Mutating an antibody Fv against a Eubacterium helix-turn-helix protein

The target, a DNA-binding helix-turn-helix protein from Eubacterium: MNKEPETFNSLEQIKKICKEQGISVYKLSKESGIPYSSLNNMFNRNTDPSLSTLTKICYGLNISLSDFFSPAPSNVLLLNDEDREFMQLYNLLPKTKKQRLRAYLDGLVDDERSR

The starting Fv, numbered sequentially along each chain (H: marks heavy-chain residues, L: light-chain residues, and target residues have no prefix): VH: QVQLQQSGADLVRPGASVKLSCTASGFDLTRHFIHWVKQRPEQGLEWIGRIKPRRGVTKYAPKFQDKATLTADTSSNTAYLQLSSLTSEDTAVYYCGRDDHIQSWGQGTTLTVSS VL: DIVMTQSQKLMSTSVGDRVSITCKASQIIGEEVAWYQQKPGQSPKPLIYLASQRNTGVPDRFTGSGSGTDFTLTINNVQSDDLADYFCLQDYDETLTFGAGTKLELK

The predicted pose of the binder on its target:
């Protein structure tokens, strides 16, 4: 009949990011402008922050609100110069030639594996 | 795995400028910030400054404010330290480090300034 | 600037001993201290952050304590692999400062 709504655990995500950045509650208070006691109470009482409070927290962590909700891909953003040149050429291709290139690459990869 | 890969050793003449690099892998530079640290045997470890790459916001130690320039290229996941008007006092190992309480360190770049 | 003083520049010890390395801040800094190990030719290795929190992979025999101005890194059951330089870092204000370091060596 009725489903309970899915809950998002904002506090656990905040704690995770704080640990990744090595930032203390004291430092987060300074960077976000949120009083230390308010942050400490939020953590101790497991209180979900308002959107306004969350926006200040993200500012203090130097991340966007979208970063806060997104998984953080580790090293997807890194291309060396050779791979960057390849991607530039690939992006100039029309869709049909991109598909043909992918089929060609699949064949080369299969040849390397079949030994 | 979180890694900071620094550029190789460099030998430069007094009066020149040099740009040292620190490339992040295993994490997105835009969600973190980078410190730079100078190490000489007789003077120990000296903090140069830090950069928050998302907005390019920097903070410098007063001693380095006219010597160092911190930049970042988020598309290549790389932070840079530029040192100007080089003297023998700039001969050192330079480290990059990630986030509060510098939880990850690069391998260091040896800079030699020799006339 | 906040000055971090490590009064002992060199400490001699034996395998199995307990060693305490101290660091004193020139003002109250709460628990905003980190400790590092550095061996010749290597980058610093993080040991402790927030005065007492062990970094991932750091053995239990390394402990940090203190708050305010006086901080201690304690190494229990010293191993030969623990022979290195040890230094503290304050990260309280927007500027970071390091202690001058304490070299730990065998007798």
């Amino acid at each position: 009949m009725n489903k309970e709504p899915e809950t998002f655990n904002s506090l656990e995500q905040i704690k995770k990011i704080c640990k990744e950045q090595g930032i203390s509650v004291y430092k987060l208070s300074k960077e976000s402008g949120i009083p230390y006691s308010s942050l400490n109470n939020m953590f101790n009482r497991n209180t979900d922050p308002s959107l306004s409070t969350l926006t200040k927290i993200c500012y203090g962590l130097n991340i966007s609100l979208s970063d806060f909700f997104s998984p953080a891909p580790s090293n997807v953003l890194l291309l060396n110069d050779e791979d960057r040149e390849f991607m530039q050429l690939y992006n100039l291709l029309p869709k049909t030639k991109k598909q043909r290139l992918r089929a060609y690459l699949d064949g080369l990869v299969d040849d390397e594996r079949s030994r | 795995q979180v890694q900071l890969q620094q550029s190789g050793a460099d030998l430069v003449r007094p009066g020149a400028s040099v740009k040292l690099s620190c490339t992040a892998s295993g994490f997105d530079l835009t969600r973190h910030f980078i410190h730079w640290v100078k190490q000489r045997p007789e003077q120990g470890l000296e903090w140069i400054g830090r950069i928050k790459p998302r907005r390019g916001v920097t903070k410098y130690a007063p001693k380095f404010q006219d010597k160092a320039t911190l930049t970042a290229d988020t598309s290549s996941n790389t932070a840079y330290l530029q040192l100007s008007s080089l003297t023998s006092e700039d001969t050192a190992v330079y480290y990059c480090g990630r986030d509060d309480h510098i939880q990850s360190w690069g391998q260091g770049t040896t800079l030699t300034v020799s006339s | 600037d906040i000055v971090m003083t490590q009064s002992q520049k060199l400490m001699s010890t034996s395998v199995g001993d307990r060693v305490s390395i101290t660091c004193k801040a020139s003002q109250i800094i709460g628990e905003e201290v980190a400790w590092y190990q550095q061996k010749p030719g290597q980058s610093p290795k993080p040991l402790i952050y927030l005065a007492s929190q062990r970094n991932t992979g750091v053995p239990d025999r390394f402990t940090g304590s203190g708050s305010g101005t006086d901080f201690t890194l304690t190494i229990n059951n010293v191993q030969s692999d623990d022979l290195a330089d040890y230094f503290c870092l304050q990260d309280y204000d927007e500027t970071l400062t390091f202690g001058a370091g304490t070299k730990l060596e065998l007798k």

All structures and binding outcomes here were computed, with no experimental measurement behind them.

1. The first mutation put serine in place of H:Asp100, in CDR-H3, and predicted binding improved. Aspartate had lain against Gly22 and Ile23 in a target loop and formed a salt bridge with Lys27. Serine kept only the backbone-to-backbone hydrogen bond with Gln21, while the L:Asp93 backbone gained a bond to Lys27. Perhaps shielding a charge from water here cost more than the salt bridge repaid. This design became the parent.

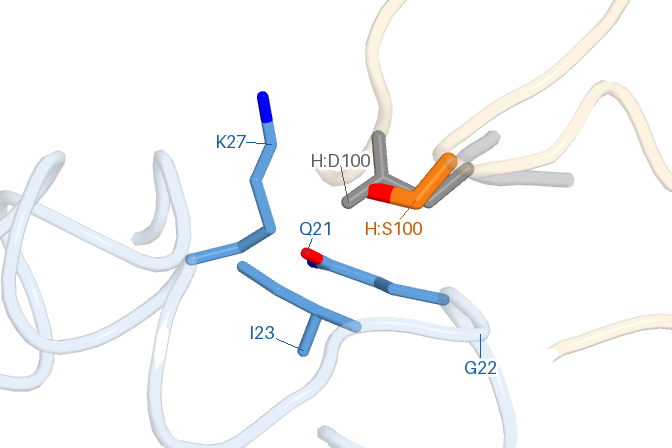
Serine (orange) in place of H:Asp100 (gray), with target residues Gln21, Gly22, Ile23 and Lys27 in blue. These views use one predicted model apiece and draw its polar contacts as dashes; the text follows the consensus of the predictions, so the two can differ.

2. Of the parent and a design with glutamate in place of L:Asp91 and histidine in place of L:Asp93, the better predicted binder was the parent. Both CDR-L3 aspartates had held Lys27, the former by a salt bridge and the latter through its backbone. The variant could not be placed reliably on the target, and neither mutation could be singled out.

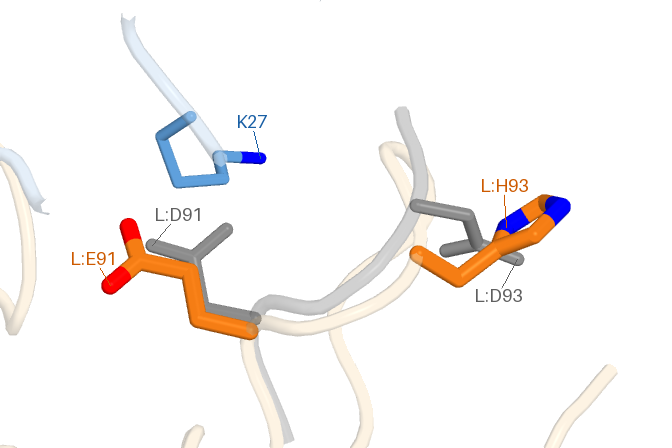
Glutamate at L:91 and histidine at L:93, with Lys27.

3. Tyrosine in place of L:Asp91 hindered predicted binding. The salt bridge gave way to glancing contact with Gly22 and Lys27. H:Thr30 and H:Phe33 gained contacts, but hydrogen bonds from H:Arg55 to Asn62, and from H:His101 and H:Gln103 to Gly22, disappeared. A bulky neutral ring seemed a poor substitute for a carboxylate facing lysine.

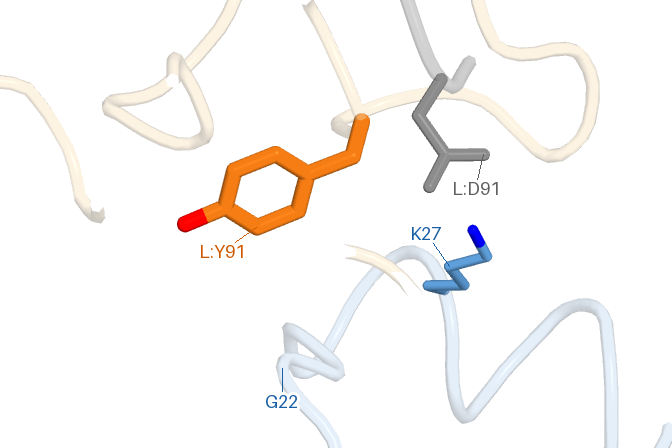
Tyrosine in place of L:Asp91, with Gly22 and Lys27.

4. Modeling suggested that glutamate in place of H:Ser100 loosened binding. It kept the Gln21 backbone bond and restored the original aspartate's packing and Lys27 salt bridge. L:Glu32 gained contact with Tyr26, while H:Gln103 lost its bond to Gly22. Both acids had now trailed serine, supporting the idea that negative charge was costly here.

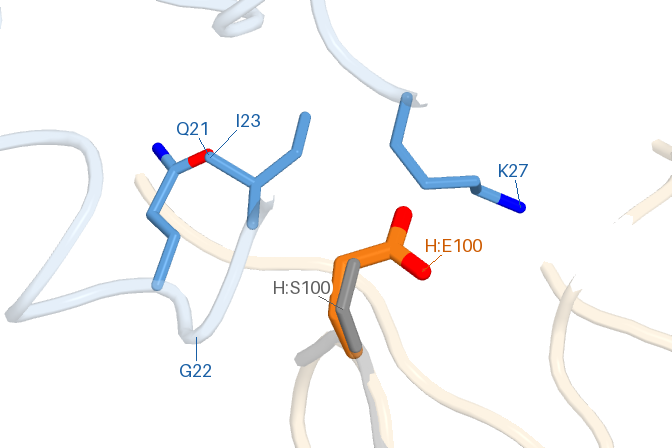
Glutamate in place of H:Ser100, with Gln21, Gly22, Ile23 and Lys27.

5. The next design had glutamine in place of H:Lys52 and valine in place of H:Asp99. Predicted binding declined sharply. In the parent, the CDR-H2 lysine paired with Glu31 and lay against Asn62, while the CDR-H3 aspartate rested on Gln21. No dependable complex emerged. Losing the charge pair, the polar group at H:99, or both could have been responsible.

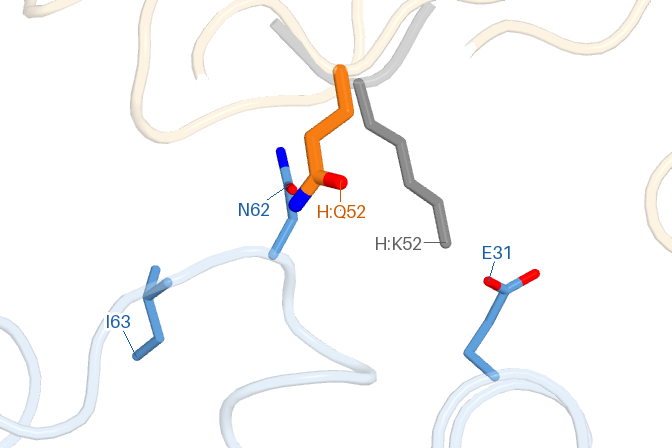
Glutamine in place of H:Lys52, overlaid on the parent's pose, with Glu31, Asn62 and Ile63.

6. Between the parent and a design with asparagine in place of H:Asp99, neither was clearly the better predicted binder. The similarly shaped amide stayed against Gln21 and added a hydrogen bond to the Glu20 backbone. The charge therefore appeared dispensable, and the parent was kept.

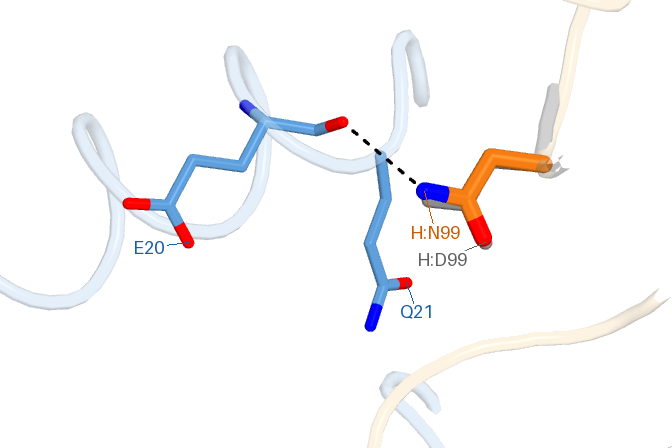
Asparagine in place of H:Asp99, with Glu20 and Gln21 and the parent overlaid on the new pose.

7. Isoleucine in place of H:Arg55, together with glutamate in place of H:Asp99, severely hindered predicted binding. The CDR-H2 arginine had lain on Tyr59 and hydrogen-bonded to Asn62, and the aspartate had touched Gln21. Isoleucine offers no side-chain hydrogen bond and glutamate needs more room, but without a trustworthy pose or either single mutation, the cause stayed open.

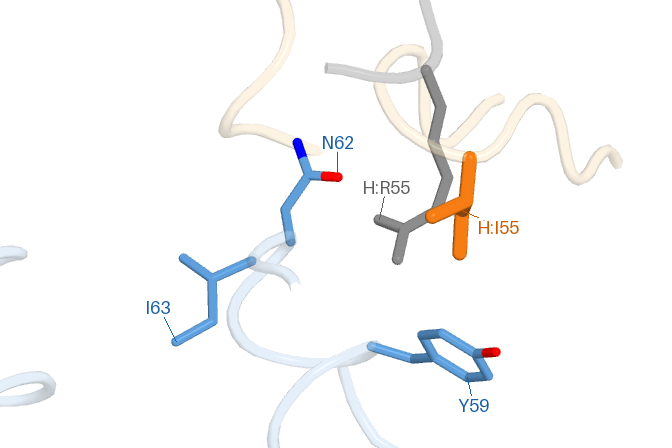
Isoleucine in place of H:Arg55, with Tyr59, Asn62 and Ile63.

8. With arginine in place of H:Lys52, the model suggested essentially unchanged binding. Arginine preserved the Glu31 salt bridge and the Asn62 contact, and also reached the Tyr59 backbone with a hydrogen bond. Either long, positive side chain apparently sufficed, and lysine stayed.

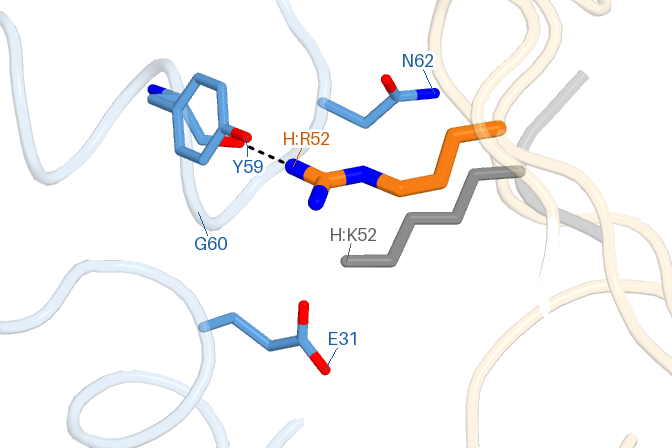
Arginine in place of H:Lys52, with Glu31, Tyr59, Gly60 and Asn62.

9. Threonine was put in place of H:Ser100, and the predicted outcome was a decline. Where serine had bonded backbone to backbone with Gln21, threonine hydrogen-bonded to the main chain of Gln21, Gly22 and Ile23. However, H:Gln103 lost its bond to Gly22, and L:Tyr92 its bond to Tyr26. The extra methyl group may have crowded the site.

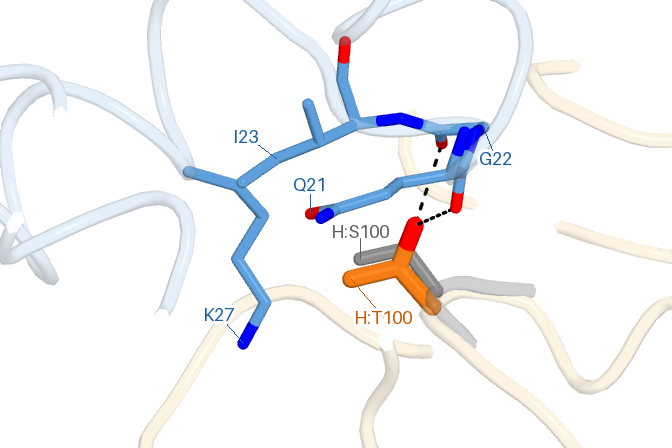
Threonine in place of H:Ser100, with Gln21, Gly22, Ile23 and Lys27.

10. Comparing the parent with a design carrying alanine in place of H:Ser100, the predictions favored neither. Alanine kept the Gln21 backbone bond and nestled against Gly22 and Ile23, and H:Phe33 also reached Ile23. The H:Gln103 bond to Gly22 vanished again, so its loss alone hardly explained the glutamate and threonine results. Small size seemed to matter more than the hydroxyl. Serine was retained.

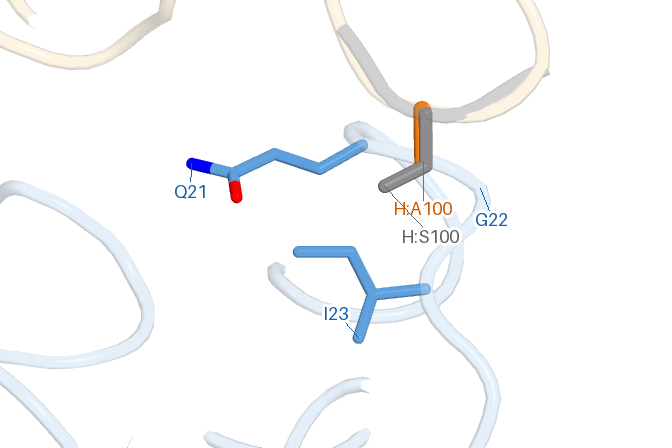
Alanine in place of H:Ser100, with Gln21, Gly22 and Ile23 and the parent overlaid on the new pose.

11. Alanine in place of H:Asp99 hindered predicted binding. Aspartate had rested on Gln21, whereas the variant settled into no reliable pose. Since asparagine had been tolerated, this position probably needed a polar side chain of about aspartate's size.

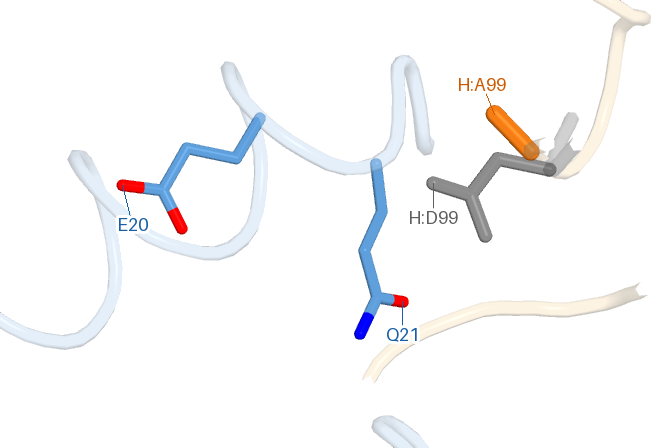
Alanine in place of H:Asp99, overlaid on the parent's pose, with Glu20 and Gln21.

12. The modeled complex suggested that phenylalanine in place of L:Tyr92, in CDR-L3, left binding about the same. The hydrogen bond to Tyr26 went, but the packing against it remained. The ring seemed to matter more than its hydroxyl, and the parent stood.

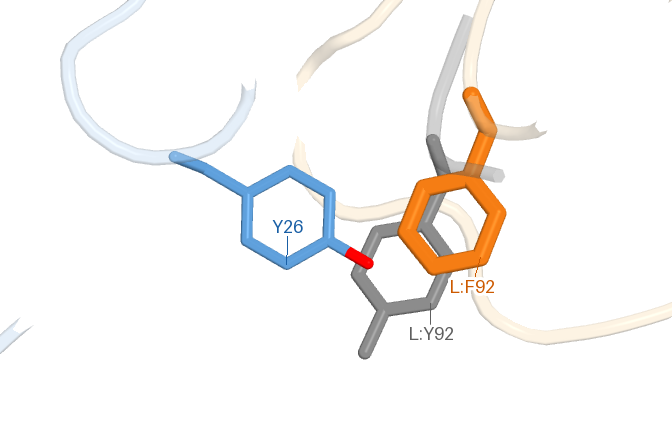
Phenylalanine in place of L:Tyr92, with Tyr26.

13. Lysine was put in place of H:Arg31 and phenylalanine in place of H:Lys52. Predicted binding fell steeply. The CDR-H1 arginine had formed a salt bridge with Asp67, lain against Ile63 and bonded to Gln21 through its backbone. The variant yielded no credible pose. As in design 5, the H:52 charge facing Glu31 was gone, a suggestive pattern, although a second mutation accompanied it each time.

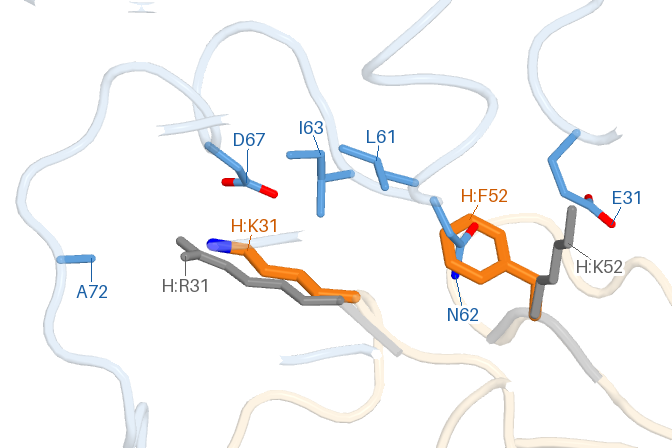
Lysine at H:31 and phenylalanine at H:52, overlaid on the parent's pose, with Glu31, Leu61, Asn62, Ile63, Asp67 and Ala72.

14. Of the parent and a design with phenylalanine in place of H:Arg55 and proline in place of L:Thr95, the variant was by far the better predicted binder. Phenylalanine exchanged arginine's hydrogen bond to Asn62 for packing across Tyr59, Asn62 and Ile63. The H:Thr30 and H:Arg54 backbones gained bonds to Asn62, and H:Arg50 paired with Glu31, while H:Gln103, L:Tyr92 and L:Asp93 lost hydrogen bonds. Neither residue at L:95 touched the target consistently, though proline may have stiffened CDR-L3. The credit could not be divided, and both mutations entered the new parent.

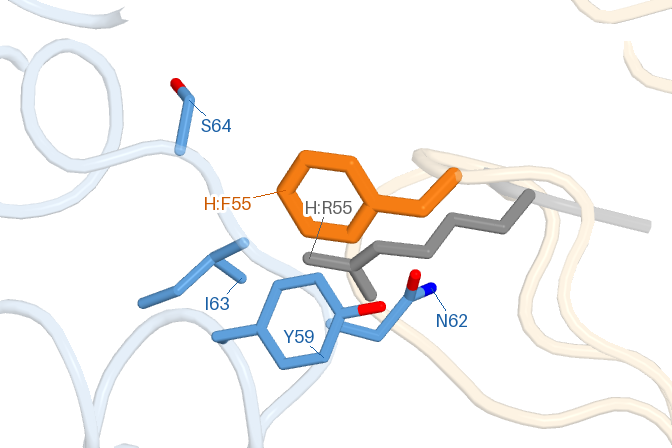
Phenylalanine in place of H:Arg55, with Tyr59, Asn62, Ile63 and Ser64.

15. Tyrosine in place of H:Arg54, in CDR-H2, helped predicted binding. It kept the backbone bond to Asn62 but traded packing on Asn62 and a salt bridge with Asp67 for contact with Ser64. H:Lys52 gained bonds to the Glu31 and Tyr59 backbones and H:His32 met Glu20, while H:Phe55 left Ile63. The ring may have seated the loop better, and it was kept.

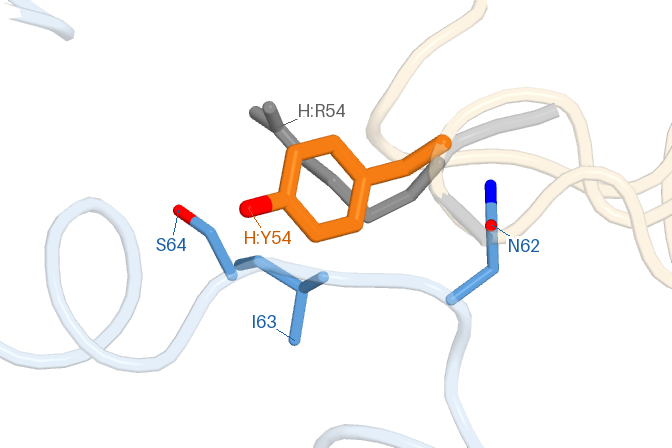
Tyrosine in place of H:Arg54, with Asn62, Ile63 and Ser64 and the parent overlaid on the new pose.

Design 15 was the best overall, with a confidently modeled interface and predicted binding far better than the starting Fv's. It carried H:Tyr54, H:Phe55, H:Ser100 and L:Pro95.

The final sequence: VH: QVQLQQSGADLVRPGASVKLSCTASGFDLTRHFIHWVKQRPEQGLEWIGRIKPYFGVTKYAPKFQDKATLTADTSSNTAYLQLSSLTSEDTAVYYCGRDSHIQSWGQGTTLTVSS VL: DIVMTQSQKLMSTSVGDRVSITCKASQIIGEEVAWYQQKPGQSPKPLIYLASQRNTGVPDRFTGSGSGTDFTLTINNVQSDDLADYFCLQDYDEPLTFGAGTKLELK

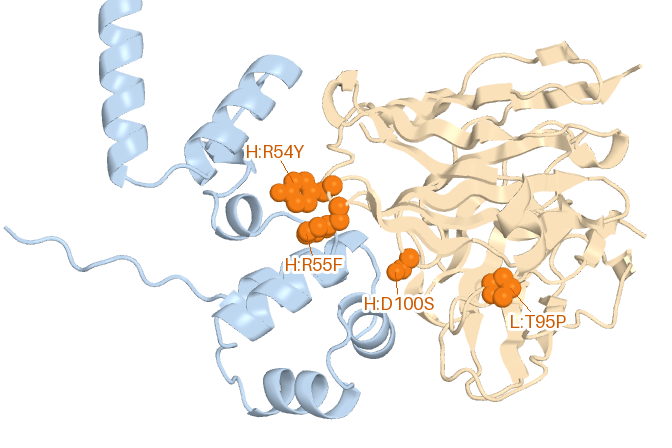
The final complex, with the target pale blue, the Fv pale orange and the mutated side chains as orange spheres.

The predictions favored aromatic residues at H:54 and H:55, against Ser64 and Tyr59, although phenylalanine's gain came together with L:Pro95. Around them, backbone hydrogen bonds from CDR-H1 and CDR-H2 held Asn62. Near Glu20 to Ile23, the models preferred serine or alanine at H:100 and aspartate or asparagine at H:99. Tyr26 accepted either tyrosine or phenylalanine at L:92.

Complementary charges completed the modeled interface. H:Arg31 faced Asp67, H:Arg50 and H:Lys52 faced Glu31 (arginine also served at H:52), and L:Asp91, L:Asp93 and L:Glu94 faced Lys27 and Lys30.

The predictions argued against acids or threonine at H:100, alanine at H:99, tyrosine at L:91 and, less certainly, removing the charge at H:52. Nor did they reward every salt bridge: two improvements in predicted binding came from mutations that gave one up.